# Helical minibinders against a Thiothrix restriction endonuclease subunit S

The surface covered by this binder was a largely helical patch on restriction endonuclease subunit S from Thiothrix subterranea, flanked by both ends of the target chain, which may be just one domain of the protein. The 76-residue binder lay across it mainly with its third helix. Nothing here was measured: every structure and outcome is a prediction.

Target: MSFPLVSIGEFCLTGSGGTPSRKIPEYFDGNIPWVKSGDLRENIVTHVTEFISDEAVKKSSAKIVKEGAILLAMYGATVGRMAILGIEAATNQAVCNIVPDESKAFSKYVYYALLDKVPEFLSNAVGGAQPNISQGIIRETKIPLPPLPEQQRIAAILDKGVTESDAWSNIR

Starting binder: MTKKEKDEKNFKKVEEIAKIAKAASPTMSAEEHEELVIKLMRDFLRTQKPSLEVYRELTRQMFRILLKRAERKAKQ

Here is the predicted structure of the unmutated complex.
Amino acid sequence: MSFPLVSIGEFCLTGSGGTPSRKIPEYFDGNIPWVKSGDLRENIVTHVTEFISDEAVKKSSAKIVKEGAILLAMYGATVGRMAILGIEAATNQAVCNIVPDESKAFSKYVYYALLDKVPEFLSNAVGGAQPNISQGIIRETKIPLPPLPEQQRIAAILDKGVTESDAWSNIR
Amino acid sequence: MTKKEKDEKNFKKVEEIAKIAKAASPTMSAEEHEELVIKLMRDFLRTQKPSLEVYRELTRQMFRILLKRAERKAKQ
């Protein structure tokens, strides 16, 4: 009767990033944007506070993730904060990256569907003063998965009146 | 004014949206009611430019409405 509920792990690649050694300052003196959970302040990430080098990526668990990936903060002060990458970037280990299979899902639809799940994630999280969300919990999460045209229609309405002009015109 | 205080004021305005929609619902179809709620929420986001937390909450509510509409449409 309802649309199928499909787990994130069935149709998305997921991963986390890494933090290059702070003992090597040259690792943080490059041009690869490095997203931390505190950078998840808007729906779309285009600005970061730190950059890392090619060598930092090679020598750490940090991985470059393509534009359009969904980001979710798994722990820390901003746990549950989400965004979409507006640029190609690496992330620290607190940020889960989620890349849907384009043949099954429109990335912005998945972003909104997961955004709807965050309160549930936080209420179920284990932890003392601050909750943690595991990548496993994210992968097991089921979302309704309508046909692609409907996914695109829903996402378009939610993108603040289906244009880029309203909220973001002042950022430039 | 603190971020908390701004968010609290904005959530009170969102409650007014719910009251307006509720008052109109006896005279509207389910689809008309949903369109009104989405319109009012989008107008609020455009004019008040609230914090990310308020924006996310309204977005969740709109997502649930749109999904429910899509499920009804698929059922016809």
């Amino acid at each position: 009767m309802s649309f199928p509920l499909v787990s994130i792990g069935e149709f998305c690649l997921t991963g986390s990033g890494g933090t290059p050694s702070r003992k090597i300052p040259e690792y943080f003196d490059g041009n690869i944007p490095w997203v931390k959970s505190g950078d998840l302040r808007e729906n779309i990430v285009t600005h970061v506070t730190e950059f890392i080098s090619d060598e930092a990526v090679k020598k750490s668990s940090a991985k470059i993730v393509k534009e359009g990936a969904i980001l979710l903060a798994m722990y820390g002060a901003t746990v549950g904060r989400m965004a979409i990458l507006g640029i190609e970037a690496a992330t620290n280990q607190a940020v889960c990256n989620i890349v849907p299979d384009e043949s099954k899902a429109f990335s912005k639809y998945v972003y909104y569907a997961l955004l709807d799940k965050v309160p549930e994630f936080l209420s179920n999280a284990v932890g003392g003063a601050q909750p943690n969300i595991s990548q496993g919990i994210i992968r097991e999460t089921k979302i309704p998965l309508p046909p692609l045209p409907e996914q695109q229609r829903i996402a378009a309405i939610l993108d603040k009146g289906v244009t880029e002009s309203d909220a973001w015109s002042n950022i430039r | 004014m603190t971020k908390k205080e701004k968010d609290e004021k904005n959530f009170k305005k969102v409650e007014e949206i719910a009251k307006i929609a509720k008052a109109a619902s006896p005279t509207m179809s389910a689809e008309e009611h949903e369109e009104l709620v989405i319109k009012l929420m989008r107008d609020f986001l455009r004019t008040q430019k609230p914090s990310l937390e308020v924006y996310r909450e309204l977005t969740r509510q709109m997502f649930r409405i749109l999904l429910k509409r899509a499920e009804r449409k698929a059922k016809q």

Each round put swaps into the parent, meaning the best design so far, and was judged against it. Swaps always name binder residues.

## The middle of helix 3

Round 1, S25A/R64Q, was predicted to be neutral, so the starting design remained the parent. Binder position 25, in helix 1, had no lasting contact either way. Q64 replaced a salt bridge to target D116 with a hydrogen bond, suggesting that the charge was dispensable.

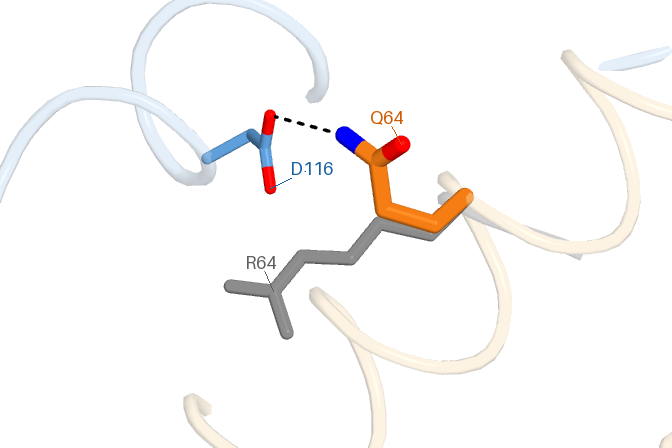
R64Q beside target D116, with the old side chain gray, the new one orange and the target's residues blue. These views use one predicted model apiece and draw its polar contacts as dashes; the description keeps to bonds found in a majority of the models.

Round 2, F63I/R64Y, gave weaker predicted binding and was dropped. Binder F63 had filled a mostly hydrophobic pocket formed by target Y109, Y112, A113, D116, I154 and L158. The smaller isoleucine reached only Y112 and L158, while Y64 lost hold of target D116. An underfilled pocket was a likely cause, though both swaps may have contributed.

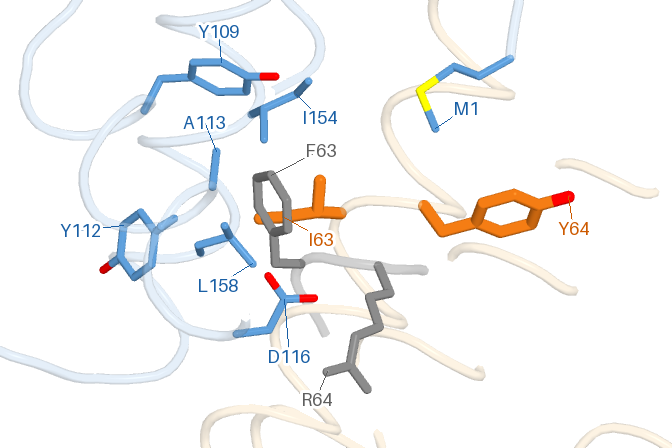
F63I/R64Y with target Y109, Y112, A113, D116, I154 and L158.

With R60F/L66N in round 3, the modelled interface deteriorated and the parent stood. Binder R60 had hydrogen-bonded to the backbone of target L115 and lain along L115, D116 and P119; phenylalanine touched only D116. N66 put a polar amide against target I154 and I157 and no longer reached L158. The binder's R64 salt bridge also disappeared.

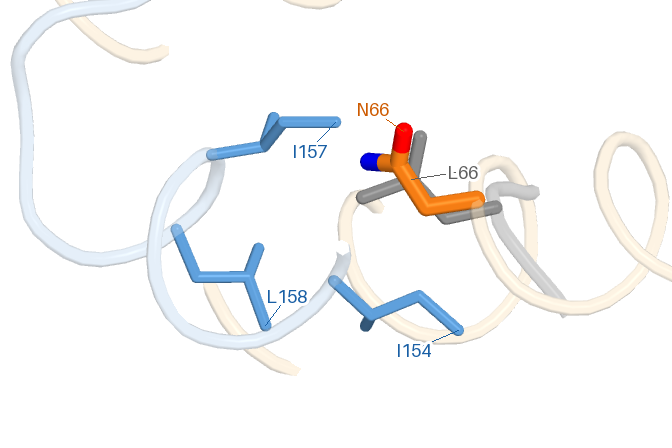
L66N with target I154, I157 and L158.

Round 4, K9I/L66I, left predicted binding unchanged and was not kept. Binder position 9 stayed off the interface. I66 touched target I154, I157 and L158 just as leucine had, so this greasy patch apparently accepted either shape.

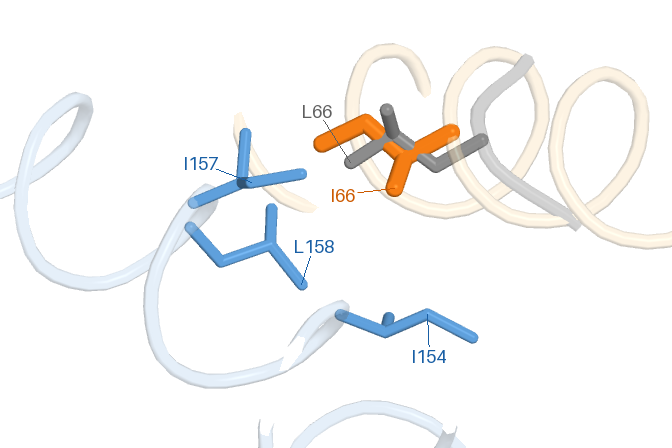
L66I against target I154, I157 and L158.

In round 5, F63E/R64D made predicted binding far weaker and was discarded. The binder could no longer be placed reliably, so there were no new contacts to read. Plausibly, burying a carboxylate in the F63 pocket and setting another beside target D116 were both costly.

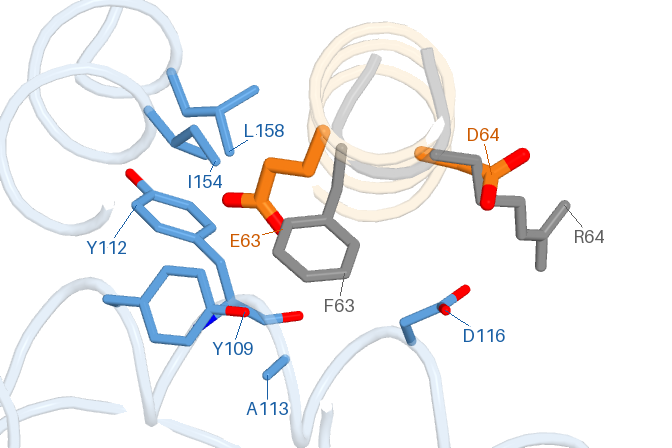
F63E/R64D laid onto the earlier design's pose, with target Y109, Y112, A113, D116, I154 and L158.

## The ends of helix 3 and its neighbor, helix 2

Round 6, T27V/Y55R, was predicted to be neutral and was set aside. Binder position 27 remained out of contact. Y55 had only grazed target N43 and Y112, whereas arginine formed a salt bridge with target E42. Such a pair may gain little once the cost of shedding water is paid.

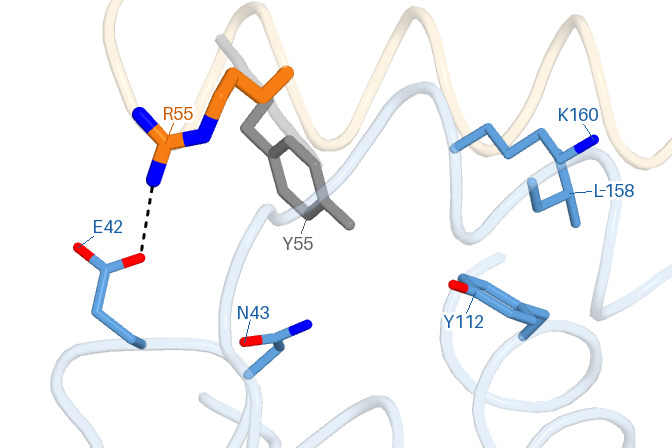
Y55R with target E42, N43 and Y112.

E53R/K75T, in round 7, also made no difference to predicted binding, and the parent stayed. Neither residue at binder position 53 engaged the target. T75 rested on target M1, which lysine had merely brushed, while binder R60 lost its backbone hydrogen bond.

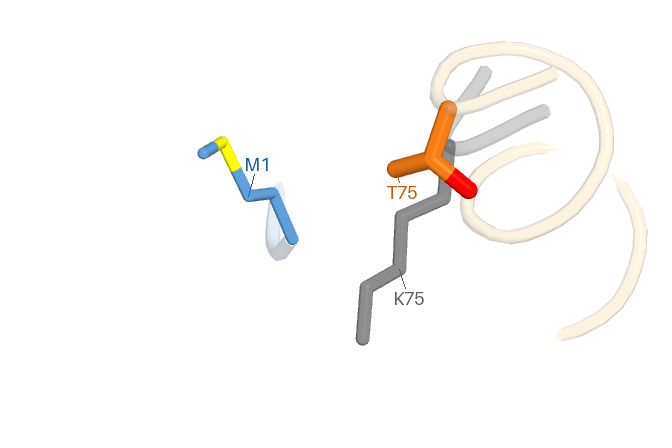
K75T next to target M1.

Round 8, R42Q/Y55Q, gave stronger predicted binding and became the new parent. In helix 2, binder R42 had simply leaned on target G161. Glutamine hydrogen-bonded to the backbone of target I157 and G161 and lay against K160. Q55 gained a hydrogen bond to target N43, and binder R56 switched its hydrogen bonding from target G80 to N43, M82 and Y111. Neutral amides seemed to suit these polar edges, but neither swap was tested alone.

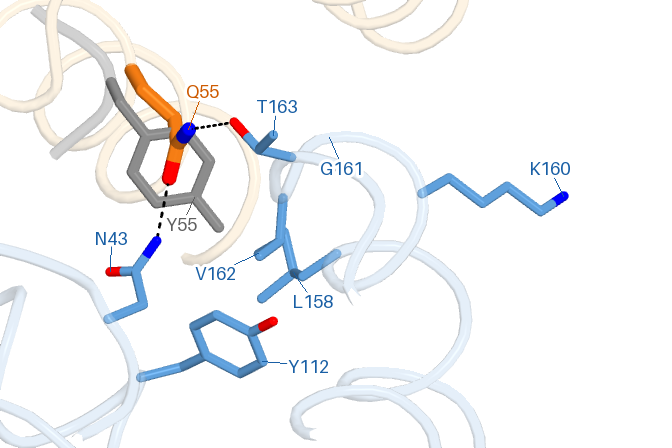
Y55Q with target N43, Y112 and the stretch from K160 to T163.

## The aromatic pocket and its surroundings

For R56Y/F63Y in round 9, predicted binding held level, and the pair was not adopted. Y56 gave up the hydrogen bonds to target N43 and Y111, kept the one to the M82 backbone, and sat against R81 and L115. Y63 retained most of the pocket, losing target I154 but hydrogen-bonding to Y109. The pocket appeared to tolerate another aromatic ring.

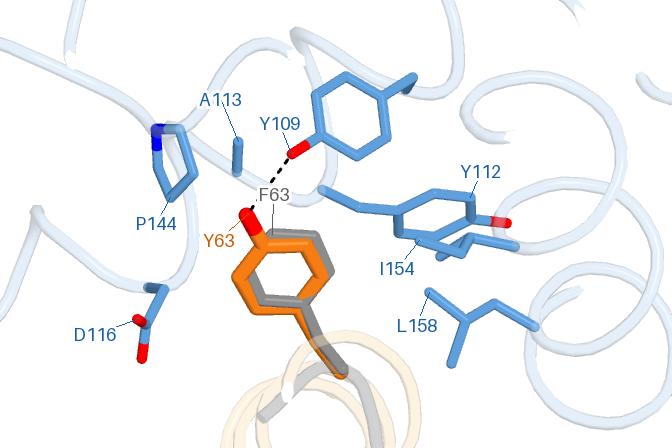
F63Y among target Y109, Y112, A113, D116, I154 and L158.

Round 10, R60Y/L66A, was predicted to be deleterious and was dropped. Y60 reproduced the arginine's contacts with target L115, D116 and P119, but A66 reached only I154, losing I157 and L158. That pointed toward lost hydrophobic bulk at position 66, although binder Q55 and R56 shed hydrogen bonds too.

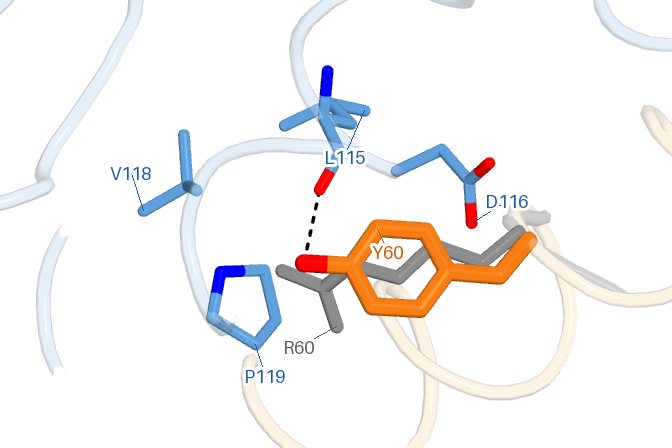
R60Y with target L115, D116, V118 and P119.

The modelled interface improved in round 11 with E34A/R56V, which was carried forward as the parent. Binder E34 had made no steady contact, whereas alanine settled onto target I157. Binder V37 and I38 joined it there, and the backbone of binder A30 hydrogen-bonded to target R153. V56 gave up the arginine's hydrogen bonds and nestled against target E42 and L115. Removing long, charged side chains may have let helix 2 sit closer, though the credit belonged to the pair.

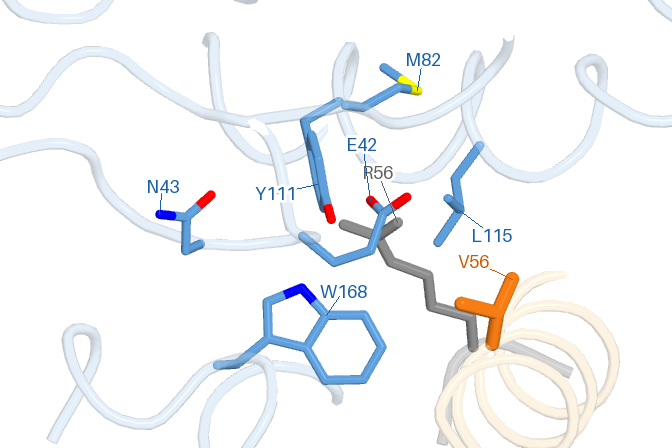
R56V with target E42, N43, M82, Y111 and L115.

## The target's chain ends and the hydrophobic center

Round 12, A70L/E71D, was predicted to be neutral and was not retained. Near the end of helix 3, L70 added target P146 to the alanine's contacts with F3 and E150. D71 stayed against target F3, hydrogen-bonded to S2 and touched M1. Elsewhere, binder L45 and Q55 lost contacts with the target's C-terminal loop, perhaps offsetting these gains.

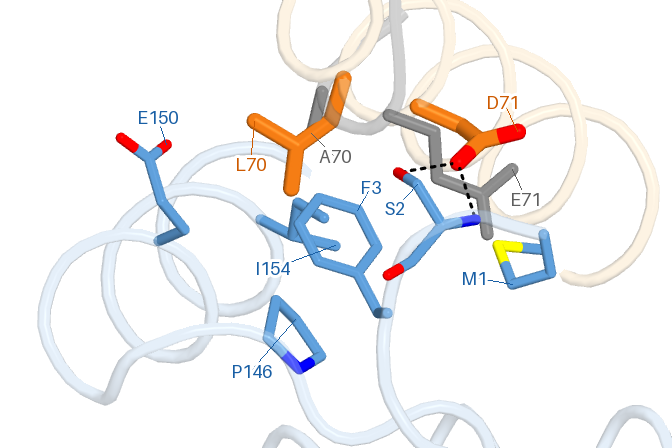
A70L/E71D with target M1, S2, F3, P146 and E150.

Predicted binding was weaker for A34L/F63V in round 13, so the parent was kept. Like isoleucine earlier, V63 reached only target Y112 and L158. L34 still touched target I157, but binder V37 lost that contact and binder A30 lost its bond to target R153. An emptier pocket, a displaced helix 2, or both could explain the result.

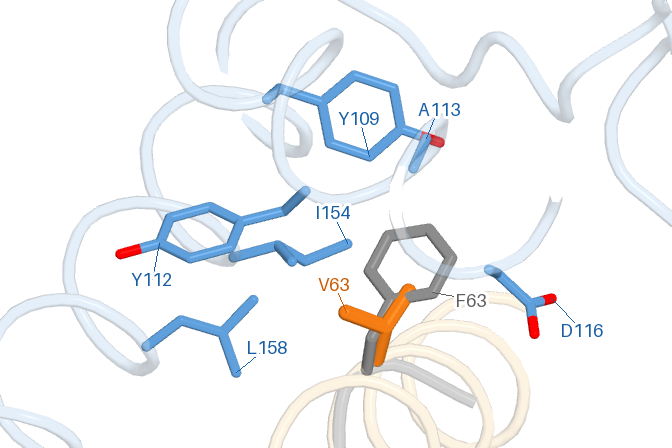
F63V with target Y109, Y112, A113, D116, I154 and L158.

Round 14, L45Y/K75L, brought no predicted change and was left behind. In helix 2, Y45 kept the leucine's contacts with target V162, E164 and S165 and added W168. L75 lay against target M1, as lysine had in this parent. Extra hydrophobic surface at these margins seemed to add little.

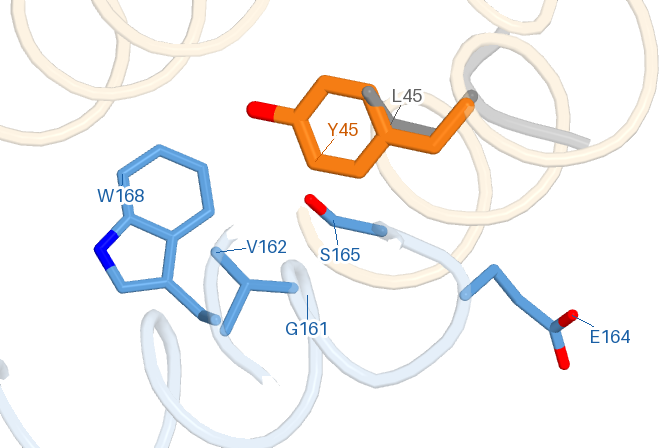
L45Y with target V162, E164, S165 and W168.

In round 15, L52K/L66R was predicted to be strongly deleterious and was rejected. The binder shifted on the target. R66 left the patch of target I154, I157 and L158 for F3 and P144, and K52 moved from target E42 and R81 to K160. Helix 2 lost contacts with target R153 and I157. A charge was probably hard to accommodate on that hydrophobic patch, though K52 may have shared the blame.

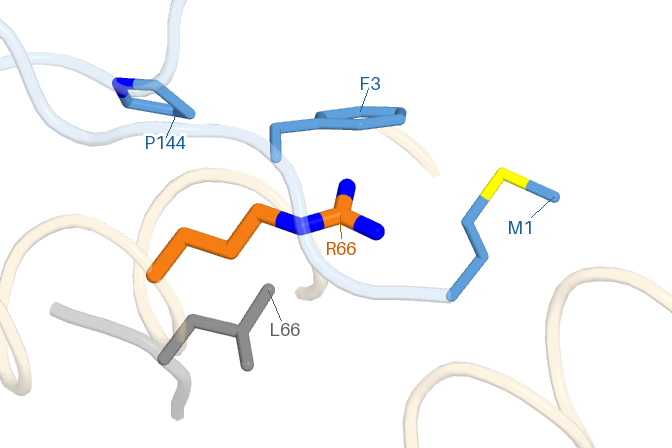
L66R with target M1, F3 and P144, the old binder laid onto the new pose.

The modelled interface deteriorated sharply with R64H/L67I in round 16, and the parent stood. H64 exchanged the salt bridge to target D116 for a hydrogen bond. I67 kept target P144 but traded F3 for Y109, and binder A30, A34 and V37 lost their contacts. Since Q64 had been tolerated in an earlier parent, the β-branched I67 was a reasonable suspect, but the local changes did not fully explain so large a drop.

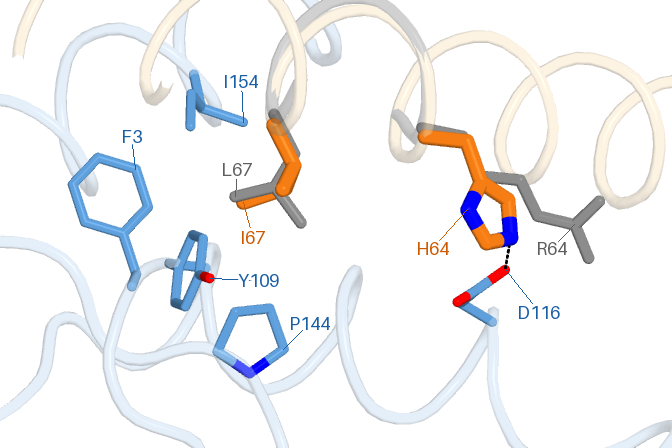
R64H/L67I with target F3, Y109, D116, P144 and I154.

Round 17, L45P/A74E, left predicted binding about the same and was not taken up. P45 kept only target S165, and binder Q42, R46 and Q55 lost contacts with the same loop. E74 touched target F3 as alanine had. That loop apparently contributed little, since even a proline in helix 2 was tolerated.

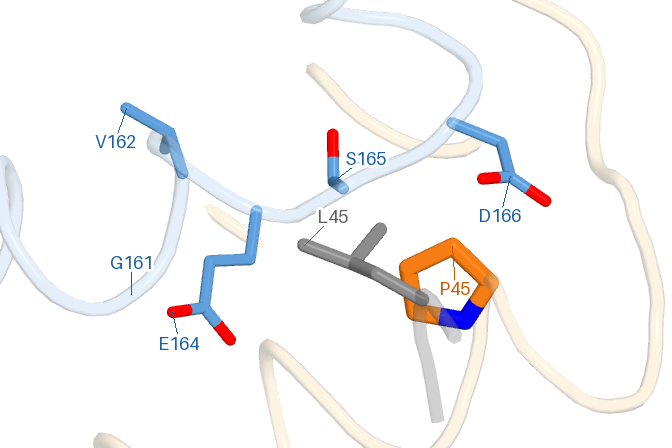
L45P with target G161, V162, E164, S165 and D166.

## What this target wants from a binder

The best design was the round 11 parent, carrying E34A/R42Q/Y55Q/R56V, and its predicted binding was far stronger than the starting design's.

Final binder: MTKKEKDEKNFKKVEEIAKIAKAASPTMSAEEHAELVIKLMQDFLRTQKPSLEVQVELTRQMFRILLKRAERKAKQ

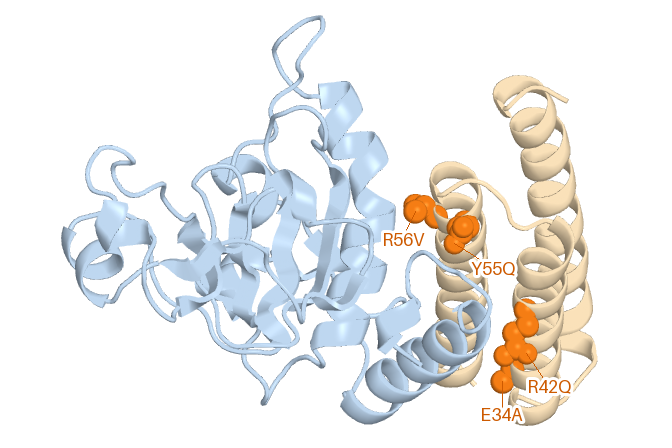
The final complex, with the target pale blue, the binder pale orange and side chains that differ from the start as orange spheres.

Because swaps came in pairs, the preferences of single positions remain inferences. In helix 3, the predictions favored an aromatic residue at binder position 63, filling the pocket around target Y109, Y112 and L158, and leucine or isoleucine at 66, covering target I154, I157 and L158. They also supported keeping binder L67 against target F3 and P144, R60 along target L115, and arginine or glutamine at 64 facing target D116.

Around that core, the predictions favored alanine at binder position 34 against target I157 together with valine at 56, and glutamines at 42 and 55. In the final model, those glutamines hydrogen-bonded to the backbone of target K160 and to target S165 and D166, respectively. Binder positions 45, 70, 71, 74 and 75 were permissive, and extra contacts there brought no predicted gain. The changes to avoid were smaller aliphatic or acidic residues at 63, very small, polar or charged residues at 66, and swaps that pulled helix 2 away from target I157.